Mutating a minibinder against 3-deoxy-D-manno-octulosonate 8-phosphate phosphatase

The starting design was a 69-residue helical minibinder that lay against 3-deoxy-D-manno-octulosonate 8-phosphate phosphatase through its N-terminal segment, its second helix and the following loop.

Target: MENKFQNITTIILDVDGVMTDGVMIYGNRGEEFKNFSVRDGKGISLAKAAGLRIFLMTTEKTELVMNRAKKLKIEDDAYLGIKNKGKCLEKLLTKNNLDLKNIAFIGDDINDIPVLSKVGLSIAVNDAVEEVKEIVKERGGFITNKKGGQGAIREAIETILKEQGRWREVVEKDIQRQFNEER

Starting design: EEFLTLSEMYKIMREIKENGKPAGPLSKEARQSLIEVVDDLLAEVRDPNDEKGGFTKDDLKNIKAVLER

Here is the predicted structure of the unmutated complex.
């Protein structure tokens, strides 16, 4: 029986409710603010260092999401303003010569179901809606212990890399890099 | 391409800003997606001299005009 974790080369992330806690904060002029997790940011950096490819696929198209993608250095693989995630997934696979079995997707809400229903590893954040959790369980994926915006992405990355037997090596390499840096 | 990455969107917007047109043809879907992104950035501008996504309000208006015809 094929181990789903061993096949994973690519992780696709939603933003709202996955990178964030799904809360919208508005200013009096319609400014939008979101909270992002520092833990998730480090997790994404480690995943990339391990050779995993990270995509964003989000309905959001605001400047603050653009800035987060830039900070994470994933703007080459960030798809914003996506109305049909299932169709975007199909085009993403063709463009990048990827197979569904190599894809993990982390989602939280109903608009993620077309992707969660197809990918090799389906993942739900702890506070995902019940319909998403049901599909993730049916497909043999997992639900994180952490909530969206509270380290769920970091947890998912750790789980994948641990199941691949690569987490300790990735951490040790990052520690070595830190010791080699000057002040 | 029907779906553009953020990097591709910025590249096309810079091409329009610098050269008055995209370097290559855009699909109808890509053109519309860019217009929507530009519209969202325009809606966030409060000061004409502020930059959104690295573009001023005038930049965004000009980019939109090019994308629409």
């Amino acid at each position: 029986m094929e181990n789903k974790f061993q096949n994973i080369t690519t992780i696709i992330l939603d933003v709202d409710g996955v990178m964030t806690d799904g809360v919208m904060i508005y200013g009096n002029r319609g400014e939008e603010f979101k909270n992002f997790s520092v833990r998730d940011g480090k997790g994404i950096s480690l995943a990339k260092a391990a050779g995993l490819r990270i995509f964003l696929m989000t309905t959001e198209k605001t400047e603050l999401v653009m800035n987060r993608a830039k900070k994470l250095k994933i703007e080459d693989d960030a798809y914003l303003g996506i109305k049909n995630k299932g169709k975007c997934l199909e085009k993403l696979l063709t463009k990048n010569n990827l197979d569904l079995k190599n894809i993990a997707f982390i989602g939280d809400d109903i608009n993620d179901i077309p992707v969660l229903s197809k990918v090799g590893l389906s993942i739900a954040v702890n506070d995902a809606v019940e319909e998403v959790k049901e599909i993730v369980k049916e497909r043999g994926g997992f639900i994180t212990n952490k909530k969206g915006g509270q380290g769920a992405i970091r947890e998912a990355i750790e789980t994948i890399l641990k199941e691949q037997g690569r987490w300790r090596e990735v951490v040790e390499k990052d520690i070595q890099r830190q010791f080699n840096e000057e002040r | 391409e029907e779906f553009l990455t953020l990097s591709e969107m910025y590249k096309i917007m810079r091409e329009i800003k610098e050269n008055g047109k995209p370097a290559g043809p855009l699909s109808k879907e890509a053109r519309q997606s860019l217009i929507e992104v530009v519209d969202d950035l325009l809606a966030e501008v409060r000061d004409p001299n502020d930059e959104k996504g690295g573009f001023t309000k005038d930049d965004l208006k000009n980019i939109k005009a090019v994308l629409e015809r």

The binder's F3 sat among target Y79, I82, K87, C88 and K91, while its L6 and S7 made backbone hydrogen bonds to target E75 and A78. Its second helix crossed target K61, E63 and M66. All structures were computed, and every effect comes from comparing the scores of predicted interfaces rather than from measurement. Each design was built on, and compared with, the best so far, called the incumbent. Mutations always refer to the binder.

The first design carried F3N, in the N-terminal loop, where the phenyl ring had touched target Y79, I82, K87, C88 and K91. Predicted binding was sharply reduced, and the model could not place the binder reliably. A small polar amide probably cannot replace a ring lying among nonpolar side chains and lysine methylenes.

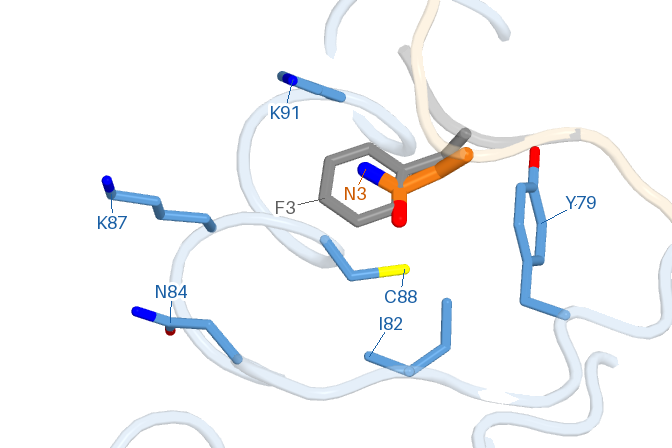
F3N beside target Y79, I82, K87, C88 and K91, with the old side chain in gray, the new one in orange and target residues in blue. These views use one predicted model apiece and draw its polar contacts as dashes; only those that persist from model to model count as bonds in the text.

The next design combined E2I, F3Y, L6I and E8G. Around F3, the binder's E2 and E8 had formed salt bridges with target K87 and K95, and L6 had touched target M66 and E75. The combination was inferior by the score. Y3 and I6 kept their predecessors' partners, but both salt bridges vanished, as did one from binder D40 to target K61. The lost charge pairs may explain the decline, though no mutation was isolated.

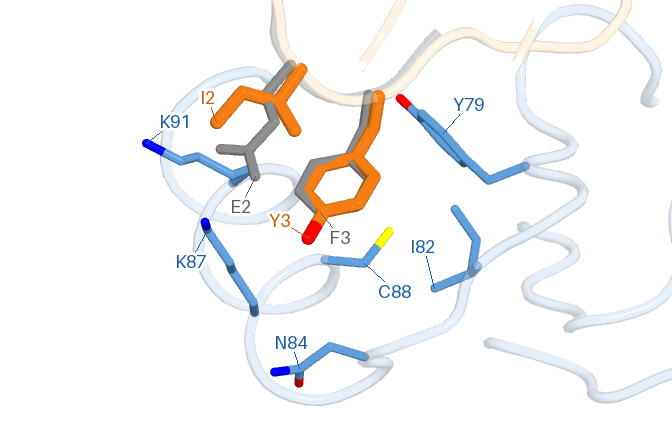
F3Y and E2I near target Y79, I82, K87, C88 and K91.

Y10V shortened a first-helix residue that had only grazed target M66. The mutation was predicted to be neutral. Valine made no lasting contact, suggesting that the tyrosine had contributed little.

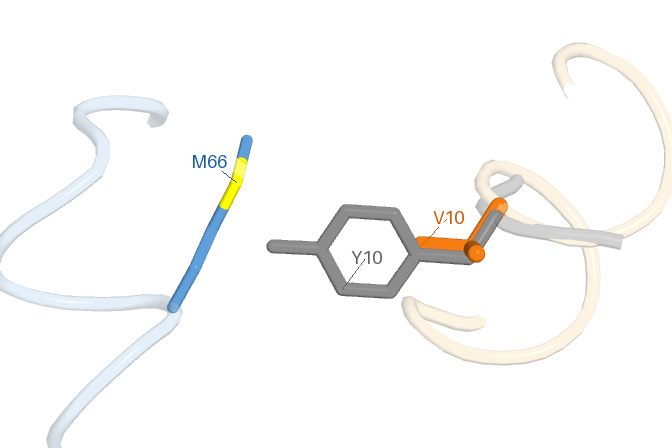
Y10V beside target M66.

R46F replaced a loop arginine that had rested against target R29 and hydrogen-bonded to its backbone. Predicted binding was essentially unchanged. F46 did not engage the target, but binder V37, E44 and V45 gained contacts, which may have offset the loss.

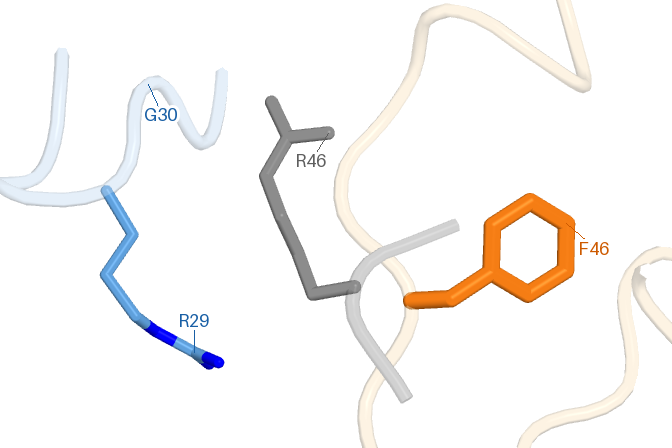
R46F near target R29 and G30.

F3R put a long, charged side chain in place of the ring lying between target Y79 and K91. By the model, this design was far less likely to bind, and its placement was uncertain. Together with F3N, it suggested that the site favors a nonpolar group; target K87 and K91 might also repel arginine.

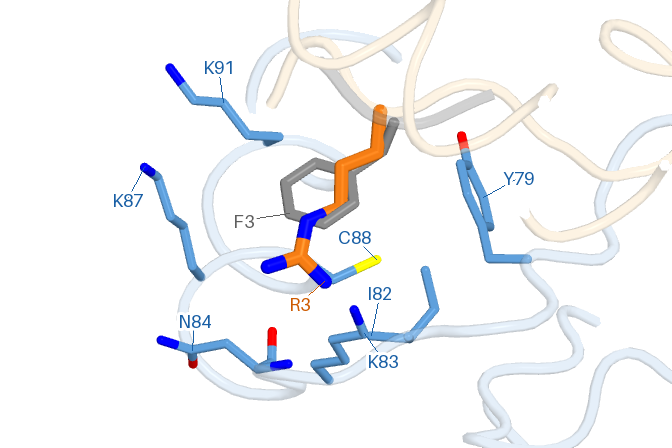
F3R, overlaid on the incumbent's pose, among target Y79, I82, K83, K87, C88 and K91.

E2Y, L6A, Y10I and E44R came together. E2 had paired with target K87, L6 had touched target M66 and E75, Y10 had brushed M66, and E44, in the second helix, had sat near the like charge of target E63. The set was expected to hurt binding. I10 now met target M66 and R44 paired with target E32, but Y2 lost K87, and A6 lost M66 and its backbone bond to E75. Binder D40 also let go of target K61. These losses plausibly outweighed the gains.

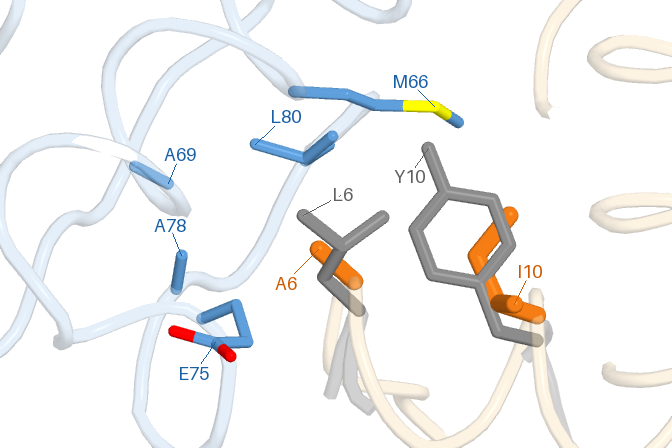
L6A and Y10I near target M66, E75, A78 and L80.

E44L by itself exchanged the acid near target E63 for a hydrophobic side chain. It was predicted to be deleterious. Leucine made only glancing contact with E63, and the distant salt bridge from binder E2 to target K87 disappeared. Removing the like charge was apparently not enough, perhaps because leucine offers a carboxylate no polar partner.

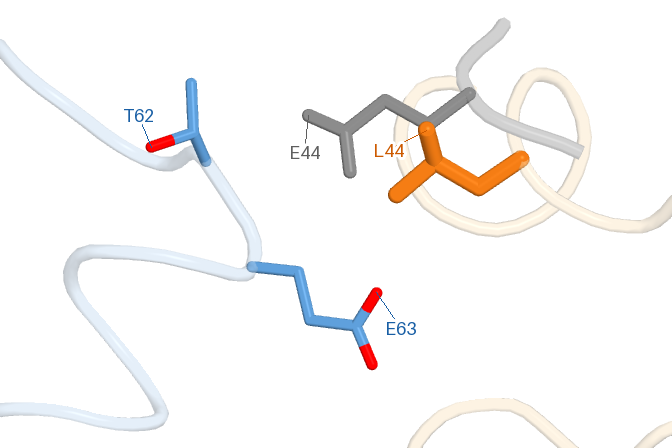
E44L beside target T62 and E63.

D40E added one methylene to a second-helix acid that had formed a salt bridge with target K61. Predicted binding was improved, and this design became the incumbent. E40 lay against target K61 and T62, while binder E36 took over the salt bridge. The longer side chain probably covered more surface without leaving the lysine unpaired.

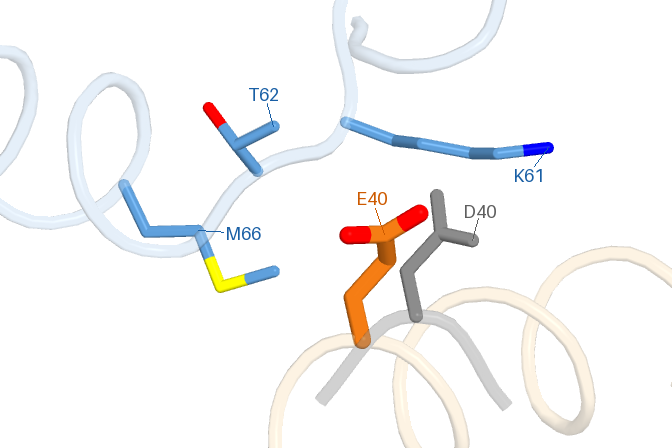
D40E with target K61, T62 and M66.

The following design added E2W, F3I, S7N and L41W. E2 had lain by target K87, F3 in its cluster around target Y79, S7 against target E75 and D76, and L41 against target E63 and M66. The result was markedly inferior by the score. N7 preserved much of the serine's bonding and W41 kept M66, but W2 only skimmed target K91, and I3 no longer reached target I82, K87 or C88. Poorer filling of that site is a likely contributor, although four mutations cannot be separated here.

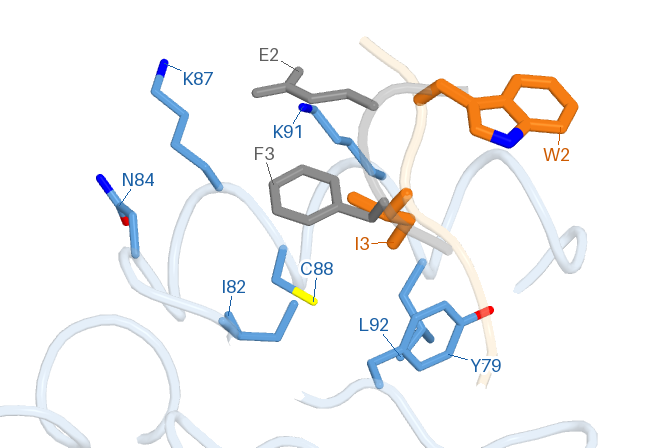
F3I and E2W near target Y79, I82, K87, C88 and K91.

E44N placed a neutral amide where glutamate had pressed against target E63. The mutation was expected to help binding, and it joined D40E in the incumbent. N44 hydrogen-bonded to E63, while binder E40 shifted from target K61 toward E63 and M66. Asparagine presumably relieved the repulsion and also supplied the hydrogen-bond donor that leucine lacked.

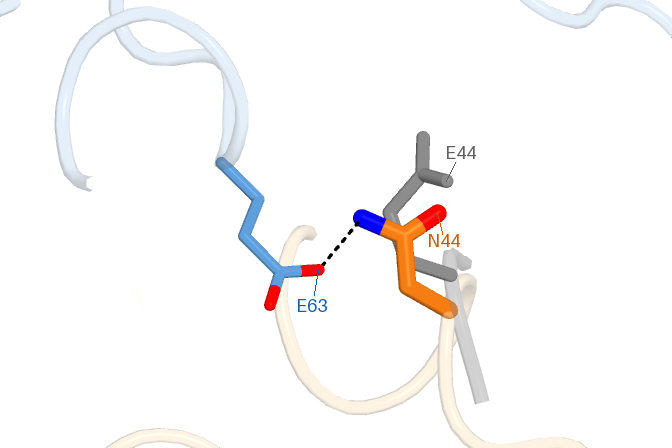
E44N beside target E63.

L4Q, L6Y, E36Y and E40V altered both contact regions. L4 had lightly touched target A78 and Y79, L6 had met target M66 and E75, E36 had paired with target K61, and E40 had spanned target T62, E63 and M66. Predicted binding was greatly reduced. No dependable pose emerged, so contacts could not explain the result, though crowding at position 6 and the loss of two acids are possible causes.

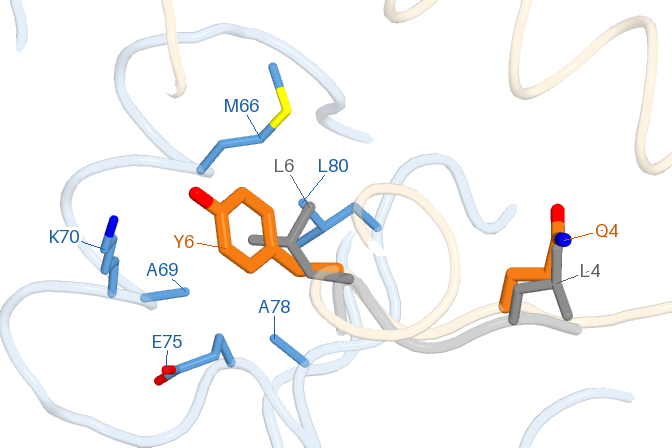
L6Y and L4Q near target M66, A69, K70, E75, A78 and L80.

L41R introduced a positive charge at a second-helix leucine touching target E63 and M66. The model made this design less likely to bind than the incumbent. R41 formed a salt bridge with E63 but left M66, and binder K52 lay less closely against E63. An extra partner for that glutamate seemingly did not repay the lost nonpolar contact.

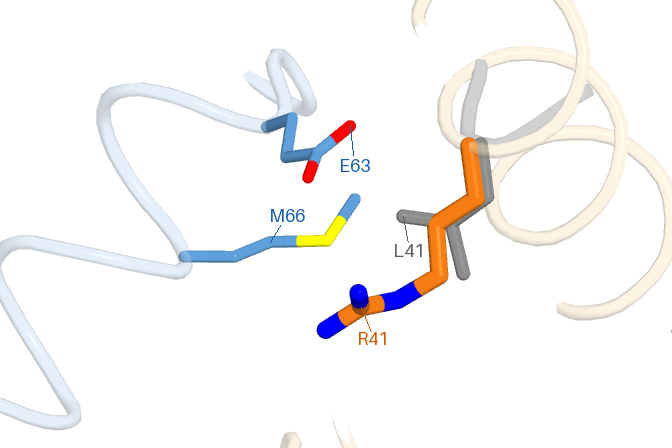
L41R with target E63 and M66.

Y10L, S33D, G53M and K61E came next. Y10 had grazed target M66 and E75, while the binder's S33 in the second helix, G53 in the loop and its own K61 in the third helix had no persistent target contacts. The design was superior by the score, and all four mutations were carried forward. D33 formed a salt bridge with target K61, and M53 lay across target M66, N67 and K70. L10 and E61 stayed clear of the target. The new charge pair and the methionine's added surface are the likeliest sources of the gain, but neither was tested alone.

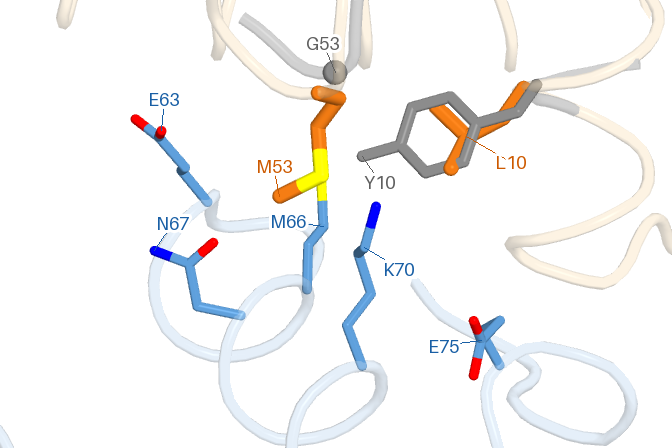
G53M and Y10L near target E63, M66, N67, K70 and E75.

D33M, E36F, V37P and E40T rewrote one face of the second helix. D33 and E36 had paired with target K61, V37 had touched target K61 and M66, and E40 had lain against target T62 and E63. Together they were predicted to be deleterious. F36 reached target K61, L80 and G81, and T40 stayed engaged, but M33 and P37 made only faint contacts. Both salt bridges were gone, and proline may also have strained the helix.

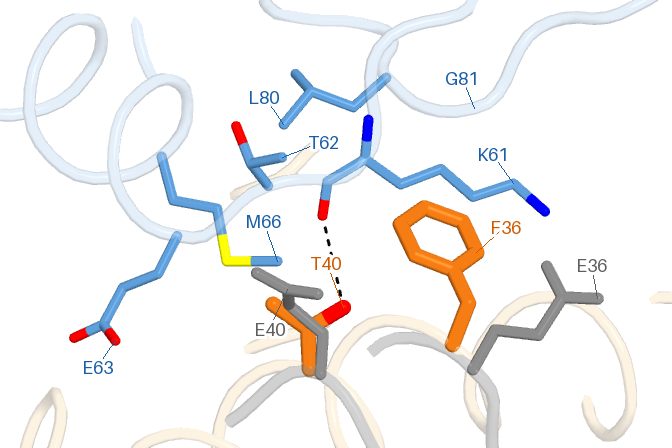
E40T and E36F near target K61, T62, E63, M66, L80 and G81.

K57R changed a third-helix residue with no regular target contact. Predicted binding remained about the same, and the incumbent was retained. Arginine did not reach the target either, as might be expected of a conservative change away from the interface.

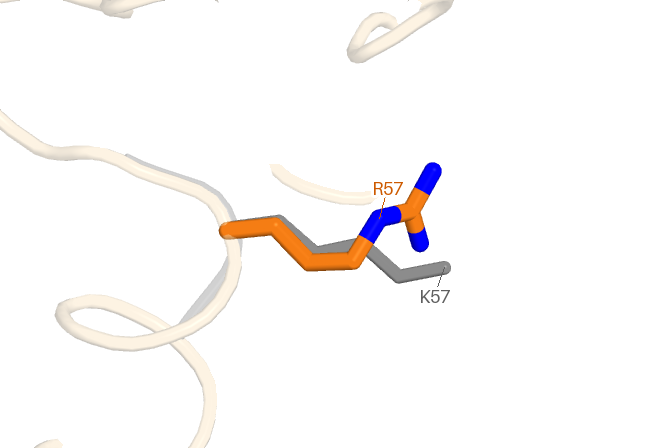
K57R, with no target residue close enough to be drawn.

The best design overall carried Y10L, S33D, D40E, E44N, G53M and K61E. It was far superior to the start by the score, and its interface was predicted with confidence.

Final design: EEFLTLSEMLKIMREIKENGKPAGPLSKEARQDLIEVVDELLANVRDPNDEKMGFTKDDLENIKAVLER

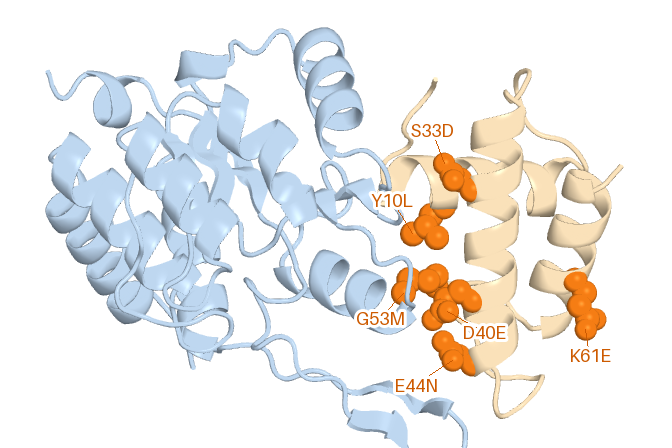
The final complex, with the target in pale blue, the binder in pale orange and the mutated side chains as orange spheres.

The predictions for this target favored phenylalanine at binder position 3, among target Y79, I82, K87, C88 and K91. Next to it, the best design kept L6 and S7 bonded to the target backbone at A78 and E75, and E8 paired with target K95. Along the second helix, the predictions favored glutamate at 40, leucine at 41 and a neutral hydrogen-bond donor, asparagine, at 44 facing target E63, which binder K52 also engaged. Acids at 33 and 36 for target K61 and methionine at 53 against target M66, N67 and K70 were supported only in combination with other changes. Positions 10, 46 and 57 tolerated the single mutations tried. The predictions argued against asparagine or arginine at 3, arginine at 41, leucine or an acid at 44 and, less certainly, stripping away the acids that face the target's lysines.